Student: The target is a DNA breaking-rejoining protein from Enterobacteriaceae. Its site is a helical surface rich in lysine and arginine, with a pair of neighbouring tyrosines.

Target: MILGVYTPDELDDRREEREVNPAPAQHVSLADISGDNVTTTQTAQESAHNIDALADDFRDRIEAAQDVDSAKALRADIETMKATLGSALFTELKNKAVKRYYLVDARNKVEAAINSLPPSDEPDAAARFAEVERVLASSKRHLGDELHGQFSITLADMKPEYVD

Starting minibinder, 84 residues: SEERRRIEKRIRELIKELASAIEKGKSKVDINDIIDEIIYLLAKVLSKELFLQFESVLKKVDGIPSTMINWVKWLKEDVEEANQ

The predicted pose of the binder on its target:
Amino acid sequence: MILGVYTPDELDDRREEREVNPAPAQHVSLADISGDNVTTTQTAQESAHNIDALADDFRDRIEAAQDVDSAKALRADIETMKATLGSALFTELKNKAVKRYYLVDARNKVEAAINSLPPSDEPDAAARFAEVERVLASSKRHLGDELHGQFSITLADMKPEYVD
Amino acid sequence: SEERRRIEKRIRELIKELASAIEKGKSKVDINDIIDEIIYLLAKVLSKELFLQFESVLKKVDGIPSTMINWVKWLKEDVEEANQ
Repeated sequence: MILGVYTPDELDDRREEREVNPAPAQHVSLADISGDNVTTTQTAQESAHNIDALADDFRDRIEAAQDVDSAKALRADIETMKATLGSALFTELKNKAVKRYYLVDARNKVEAAINSLPPSDEPDAAARFAEVERVLASSKRHLGDELHGQFSITLADMKPEYVD
Repeated sequence: SEERRRIEKRIRELIKELASAIEKGKSKVDINDIIDEIIYLLAKVLSKELFLQFESVLKKVDGIPSTMINWVKWLKEDVEEANQ
């Protein structure tokens, strides 16, 4: 079992070279006279290319996931491919799937909070709106600047009816 | 490293803040925000000691969202793997 110390950290300044450090250059020297070396080199290049294509497919599927169940299922699929992907690719893809899960979860939570607001003339409407603002603020690390900005505009447009 | 020590110090502070928030009866939004940050930082250092401290305080919290429960489960798996 591979140590979980390789769970990538988006905020860690240390480069994740081990996560994307393929075997010594996918291309080995072919200066040797042996046909065995040539055959081994060709097989190694083909295998690395196929693994890279698999990883790219997972990256695309992760970016396309729009609900938490899809992201969770992708993480499970990546887990089944651990031996095939190797340590570096496995750690990258697993952590990307987990990040996608949290992005979608955060989006859903902010949307639900907005949709649960009472009419603006209710006695607790201003307090409920302030709580939605706090949910959005705490979600920024998972939403990223673009989605956080879109929700911020939405709340700014609604705010005069709730807080004045 | 210096960054790792800073993260571990912040986690300890947040665990204490979580315990205080529970005792004071802070809102679910406030408590969940603290939990979210602890999980985020623990994923970076995978300390068994700090995870166990977090888990012991977390048991006192009611109504944790199911997605956050999943995140804690995955974090526990990663911590166990890192510290075998």

Tutor: The binder faces that surface with helices 2 and 4. All structures and effects on binding here are computed estimates, untested by experiment. Each design is compared with the parent, the best design so far.

Student: Binder Glu37 rests against target Arg141, and binder Glu81 forms a salt bridge with target Lys82. Is binding lost with p.Glu37Leu + p.Glu81Asp?

Tutor: Yes, predicted binding declines sharply, and the binder has no reliable placement. Removing one acid and shortening another may weaken attraction to these basic residues, though the effects can't be separated.

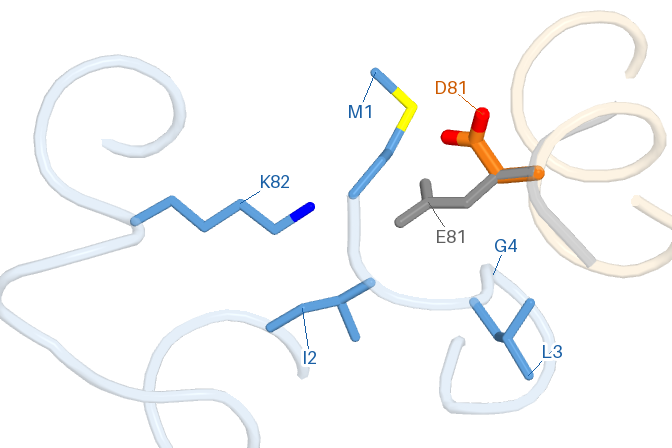
Mutation p.Glu81Asp overlaid on the parent's pose near target Lys82, with the old side chain gray, the new one orange and target residues blue. Throughout, dashed lines are the polar contacts of just the one model drawn; the text follows the consensus of the predictions, so the two can differ.

Student: Binder Trp71 hydrogen-bonds to target Tyr102 and lies against it and His142. Following p.Trp71Met, how does binding compare with the parent's?

Tutor: It is predicted to be far worse, with no dependable pose. This parent may rely on the broad indole ring or its hydrogen bond, both of which methionine lacks.

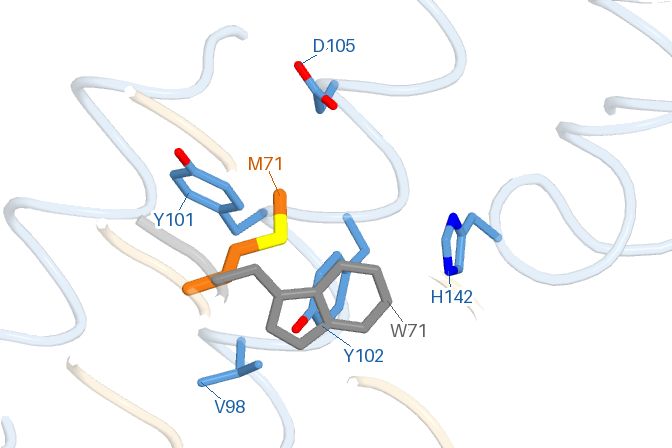
Mutation p.Trp71Met with target Tyr101, Tyr102, Asp105 and His142.

Student: Binder Val29 contacts target Glu131 and Val135, while binder Asp33 meets target Ser138. Good or bad for binding: p.Val29Glu + p.Asp33Tyr?

Tutor: Very bad, by prediction, and the binder's position is uncertain. The new glutamate might repel target Glu131, or the tyrosine might be too bulky.

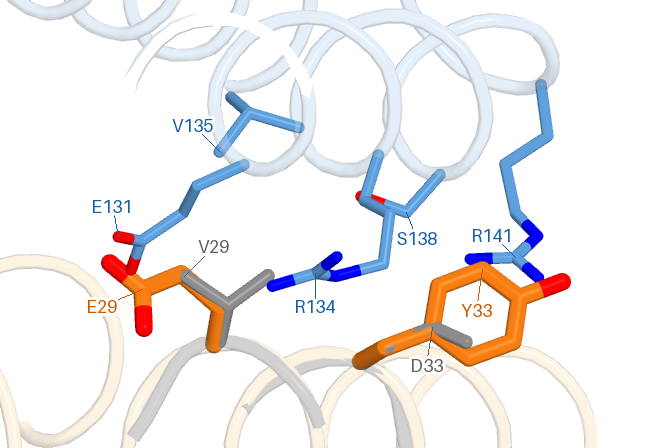
Mutations p.Val29Glu + p.Asp33Tyr on the parent's pose, with target Glu131, Arg134, Val135 and Ser138.

Student: Binder Glu77, on helix 4, grazes target Arg75. Would you expect p.Glu77Arg to destabilise the complex?

Tutor: Yes, it is likely much destabilised, and no convincing arrangement emerges. Replacing an acid with a base beside an arginine probably turns attraction into repulsion.

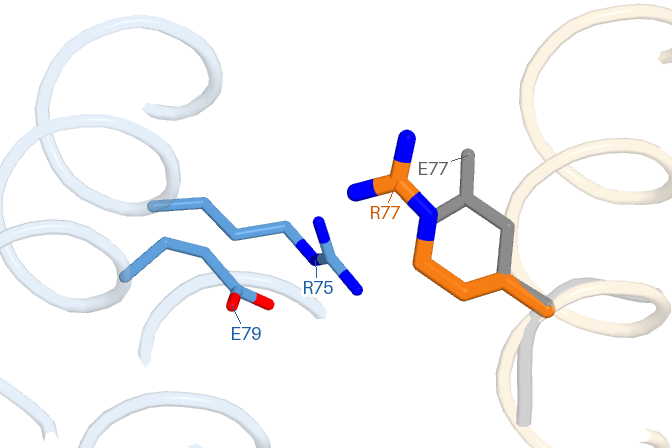
Mutation p.Glu77Arg on the parent's pose, with target Arg75 and Glu79.

Student: Back to binder Glu37, which leans on target Arg141. Is binding lost with p.Glu37Ile?

Tutor: Yes, modelled binding drops steeply, leaving no clear pose. Isoleucine, like leucine earlier, removes a negative charge near that arginine, which may matter even without a salt bridge.

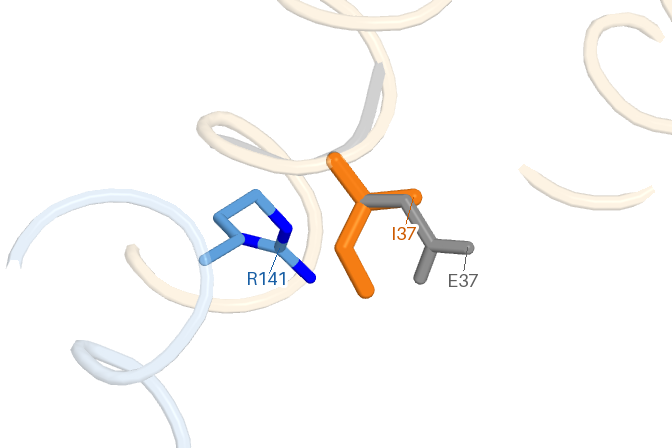
Mutation p.Glu37Ile on the parent's pose, beside target Arg141.

Student: Binder Trp71 touches target Tyr102 and His142, and binder Trp74 nestles among target Lys72, Arg75, Val98 and Tyr101. How does p.Trp71His + p.Trp74Ile compare with the parent?

Tutor: It is expected to bind far worse, and can't be placed with confidence. Shrinking both rings probably sacrifices buried surface, but neither mutation can be singled out.

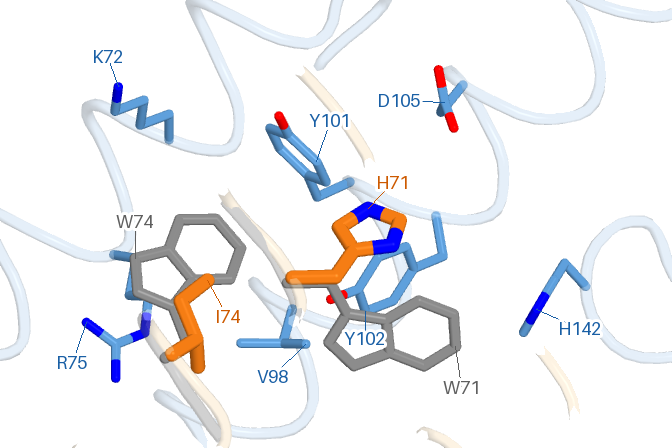
Mutations p.Trp71His + p.Trp74Ile on the parent's pose, with target Lys72, Arg75, Val98, Tyr101 and Tyr102.

Student: Binder Ala43, in helix 2, makes no consistent target contact. Good or bad for binding: p.Ala43Ser?

Tutor: Bad, by a large predicted margin, with no settled pose. The contacts don't explain it, although serine generally supports helices less well than alanine.

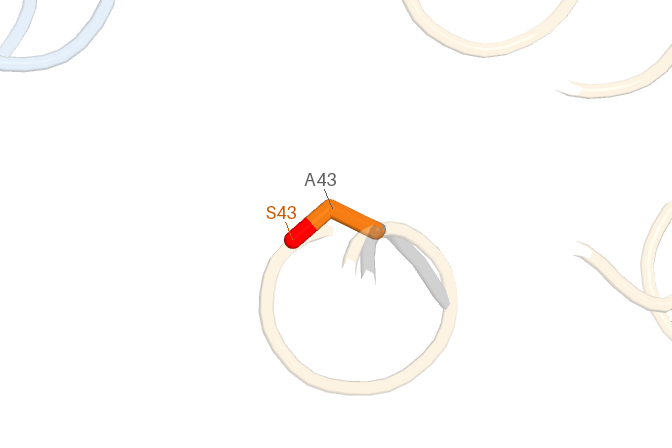
Mutation p.Ala43Ser on the parent's pose, with no target residue close enough to draw.

Student: Take binder Glu77 again, just within reach of target Arg75. Would you expect p.Glu77Tyr to destabilise the complex?

Tutor: Yes, severe destabilisation is predicted, and the geometry is unresolved. Tyrosine and arginine both fare badly here, suggesting that losing the acid is itself costly.

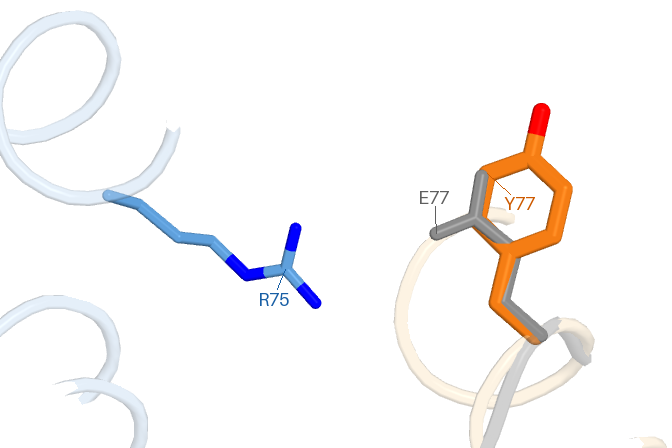
Mutation p.Glu77Tyr on the parent's pose, beside target Arg75.

Student: Binder Ala82, late in helix 4, has no regular target partner. Is binding lost with p.Ala82His?

Tutor: Yes, computed binding declines. The histidine brushes target Arg75 and Lys94, and the binder adopts a different pose. The larger side chain may favor a poorer fit.

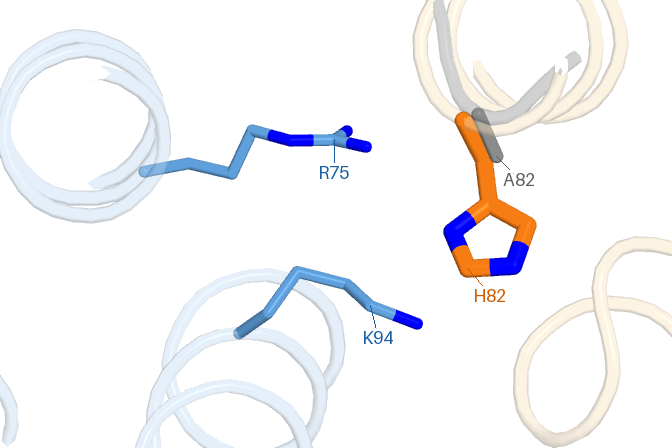
Mutation p.Ala82His with target Arg75 and Lys94, the parent overlaid on the new pose.

Student: Binder Asn70, on helix 4, only skims target Lys72 and Tyr101. Following p.Asn70Asp, how does binding compare?

Tutor: It is predicted to be far better, and this design becomes the parent. Asp70 sits against both residues, forming a salt bridge with Lys72 and a hydrogen bond to Tyr101. As the pose shifts, binder Glu77 bridges to target Arg75, and binder Trp71 trades target His142 for Tyr101 and Asp105. Helix 4 seems better seated overall.

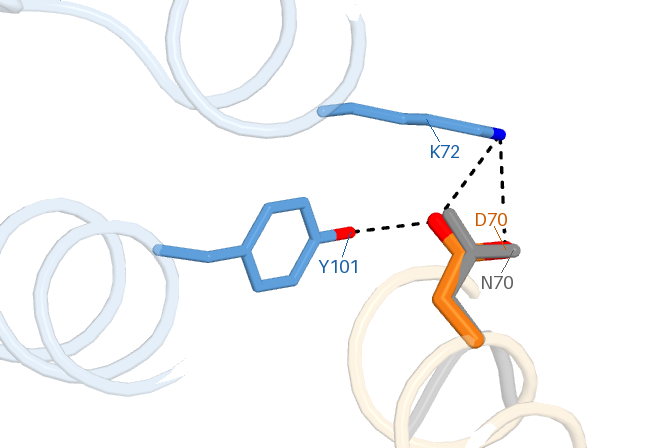
Mutation p.Asn70Asp with target Lys72 and Tyr101.

Student: Binder Asp33, on helix 2, touches target Ser138. Good or bad for binding: p.Asp33Ile?

Tutor: Good, by prediction, so it is carried forward. Ile33 contacts target Arg134 as well as Ser138, although binder Glu81 loses its bridge to target Lys82. The branched hydrocarbon probably suits the nonpolar stem of the arginine.

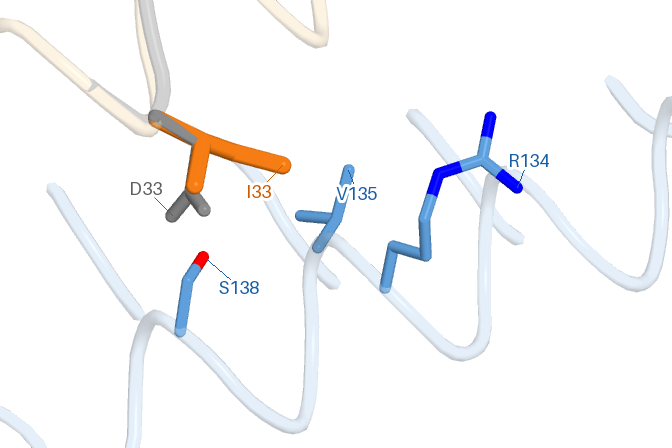
Mutation p.Asp33Ile with target Arg134, Val135 and Ser138, the parent overlaid on the new pose.

Student: Binder Lys59, in helix 3, has no stable target contact, and binder Trp71 now lies against target Tyr101, Tyr102 and Asp105. Would you expect p.Lys59Ser + p.Trp71Met to destabilise the complex?

Tutor: No, it is predicted to be stabilised, and both mutations join the parent. Met71 keeps those partners in a shifted pose, while Ser59 gains none. Methionine fares badly in the starting design, so perhaps the reseated helix now accommodates it. Neither mutation can take the credit alone.

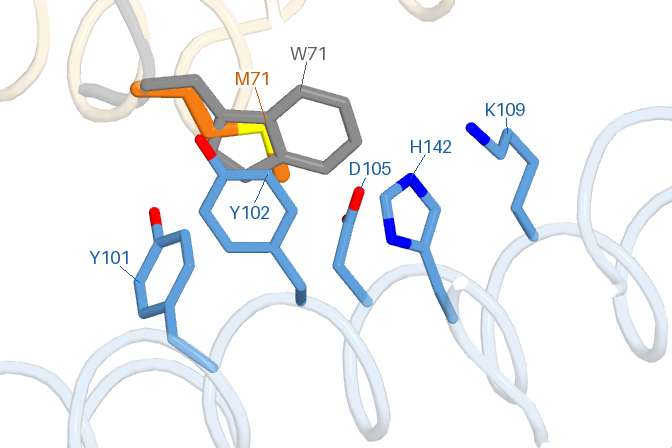
Mutation p.Trp71Met with target Tyr101, Tyr102, Asp105, Lys109 and His142.

Student: Binder Asp70 has its salt bridge to target Lys72 and hydrogen bond to Tyr101. Is binding lost with p.Asp70Ile?

Tutor: No, predicted binding is preserved, and the parent stays. The pose shifts, and Ile70 presses against both residues without either polar bond. Close contact, which asparagine lacks, may matter more than charge, at least in this parent.

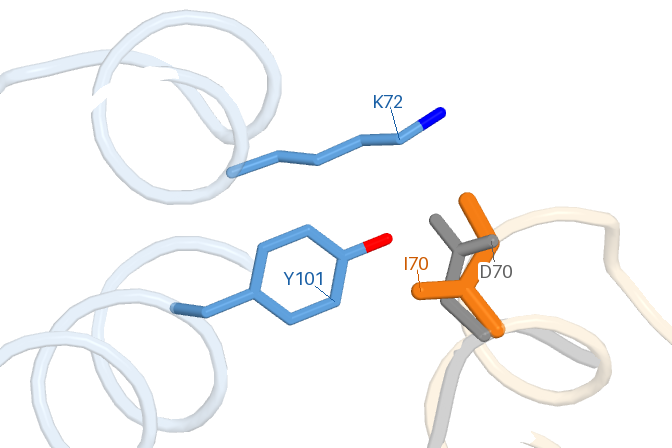
Mutation p.Asp70Ile with target Lys72 and Tyr101.

Student: Binder Lys28, in helix 2, doesn't consistently touch the target. Following p.Lys28Ser, how does the binder compare?

Tutor: It is expected to bind comparably, so Lys28 stays. Serine finds no partner either, which probably explains the indifference.

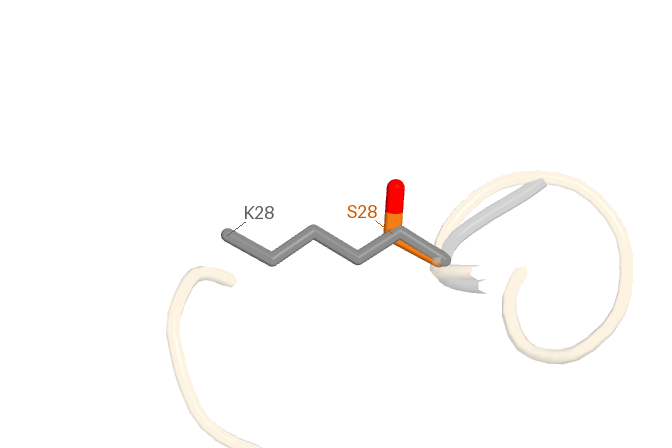
Mutation p.Lys28Ser, with no target residue near enough to show.

Student: Binder Ile33 rests on target Arg134 and Ser138, while binder Leu46, in a loop, has no lasting target contact. Good or bad for binding: p.Ile33Thr + p.Leu46Tyr?

Tutor: Bad, as modelled. Thr33 keeps only Ser138, and Tyr46 grazes target Gly4 and Thr7. In the shifted pose, binder Val29 meets target Val135, binder Asp36 leans on target His142, and binder Glu37 swaps packing for a salt bridge with target Arg141. Losing the Arg134 contact may outweigh these gains, but the loop mutation could also be responsible.

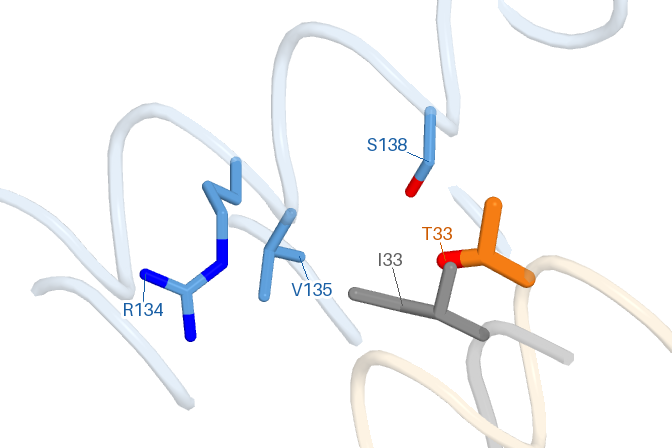
Mutation p.Ile33Thr with target Arg134, Val135 and Ser138.

Student: Binder Met71 contacts target Tyr101, Tyr102 and Asp105, and binder Glu81 now hardly reaches target Lys82 and Lys94. Would you expect p.Met71Ala + p.Glu81Asp to destabilise the complex?

Tutor: No, predicted stability stays about the same, and the parent is retained. The pose shifts, Ala71 touches only Tyr102, and Asp81 has no steady partner. Neighbouring residues apparently hold helix 4 well enough.

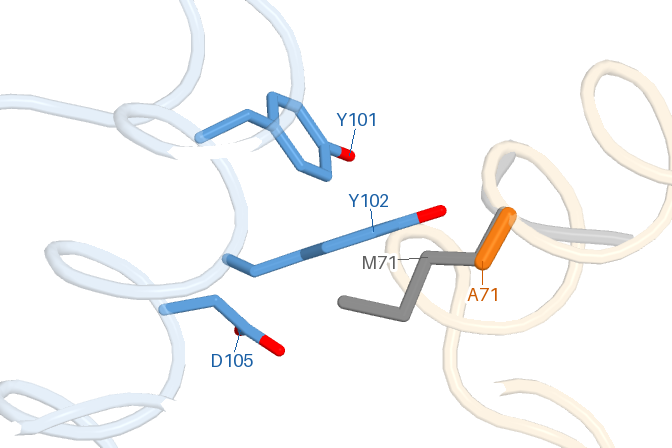
Mutation p.Met71Ala with target Tyr101, Tyr102 and Asp105.

Student: Binder Glu3, in helix 1, makes no persistent target contact. Is binding lost with p.Glu3Arg?

Tutor: No, computed binding is preserved, leaving the parent unchanged. Arginine doesn't engage the target either, so charge here probably matters little.

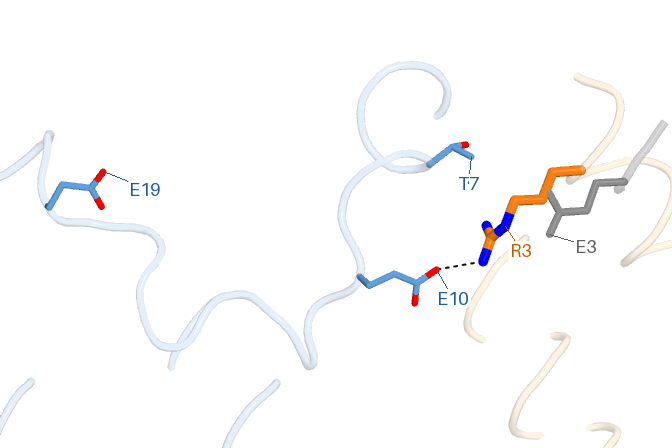
Mutation p.Glu3Arg with target Thr7, Glu10 and Glu19.

Student: Binder Tyr40, on helix 2, lies against target Arg141. Following p.Tyr40Phe, how does the binder compare?

Tutor: It is predicted to bind comparably, so Tyr40 stays. Phenylalanine keeps the contact despite a shift in pose, suggesting that the ring suffices without the hydroxyl.

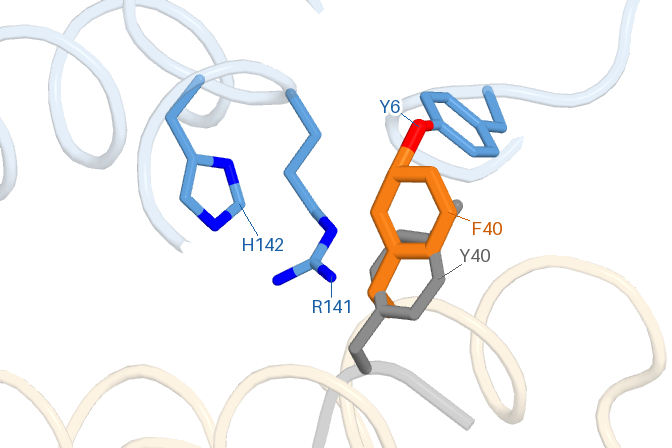
Mutation p.Tyr40Phe with target Tyr6, Arg141 and His142.

Student: Which design ranks best overall?

Tutor: The one carrying p.Asp33Ile + p.Lys59Ser + p.Asn70Asp + p.Trp71Met. It is predicted to bind far better than the start, with a confidently modelled interface.

Its sequence: SEERRRIEKRIRELIKELASAIEKGKSKVDINIIIDEIIYLLAKVLSKELFLQFESVLSKVDGIPSTMIDMVKWLKEDVEEANQ

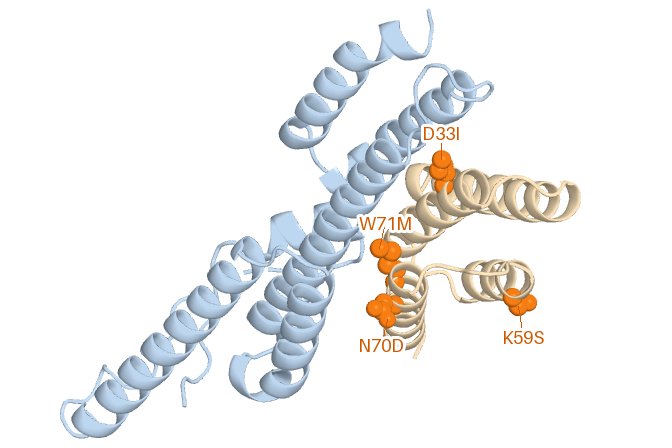
The whole final complex, target pale blue and binder pale orange, with side chains that differ from the start as orange spheres.

Student: What does this target want from a binder?

Tutor: On binder helix 4, the predictions favor a residue at 70 that fits closely against target Lys72 and Tyr101: aspartate, or isoleucine in the final background. They also favor an acid at 77, facing target Arg75. Binder Trp74 lies against target Val98 and its neighbours, while binder Thr67 and Asp78 bond to target Asp105 and Lys94 respectively, though none of these is varied alone. Position 71 depends on context, preferring tryptophan at the start but accepting methionine or alanine in later combinations.

On binder helix 2, they favor isoleucine at 33 against target Arg134, with glutamate at 37 beside target Arg141, where either tyrosine or phenylalanine serves at 40. Binder Asp30 and Asp36 add salt bridges to those same arginines.

The predictions argue against removing the binder's acids at 37 or 77, shrinking both interface tryptophans together, or placing serine at 43 or histidine at 82. Overall, they favor acidic side chains facing this basic surface, combined with snug nonpolar contacts against its tyrosines and arginine stems.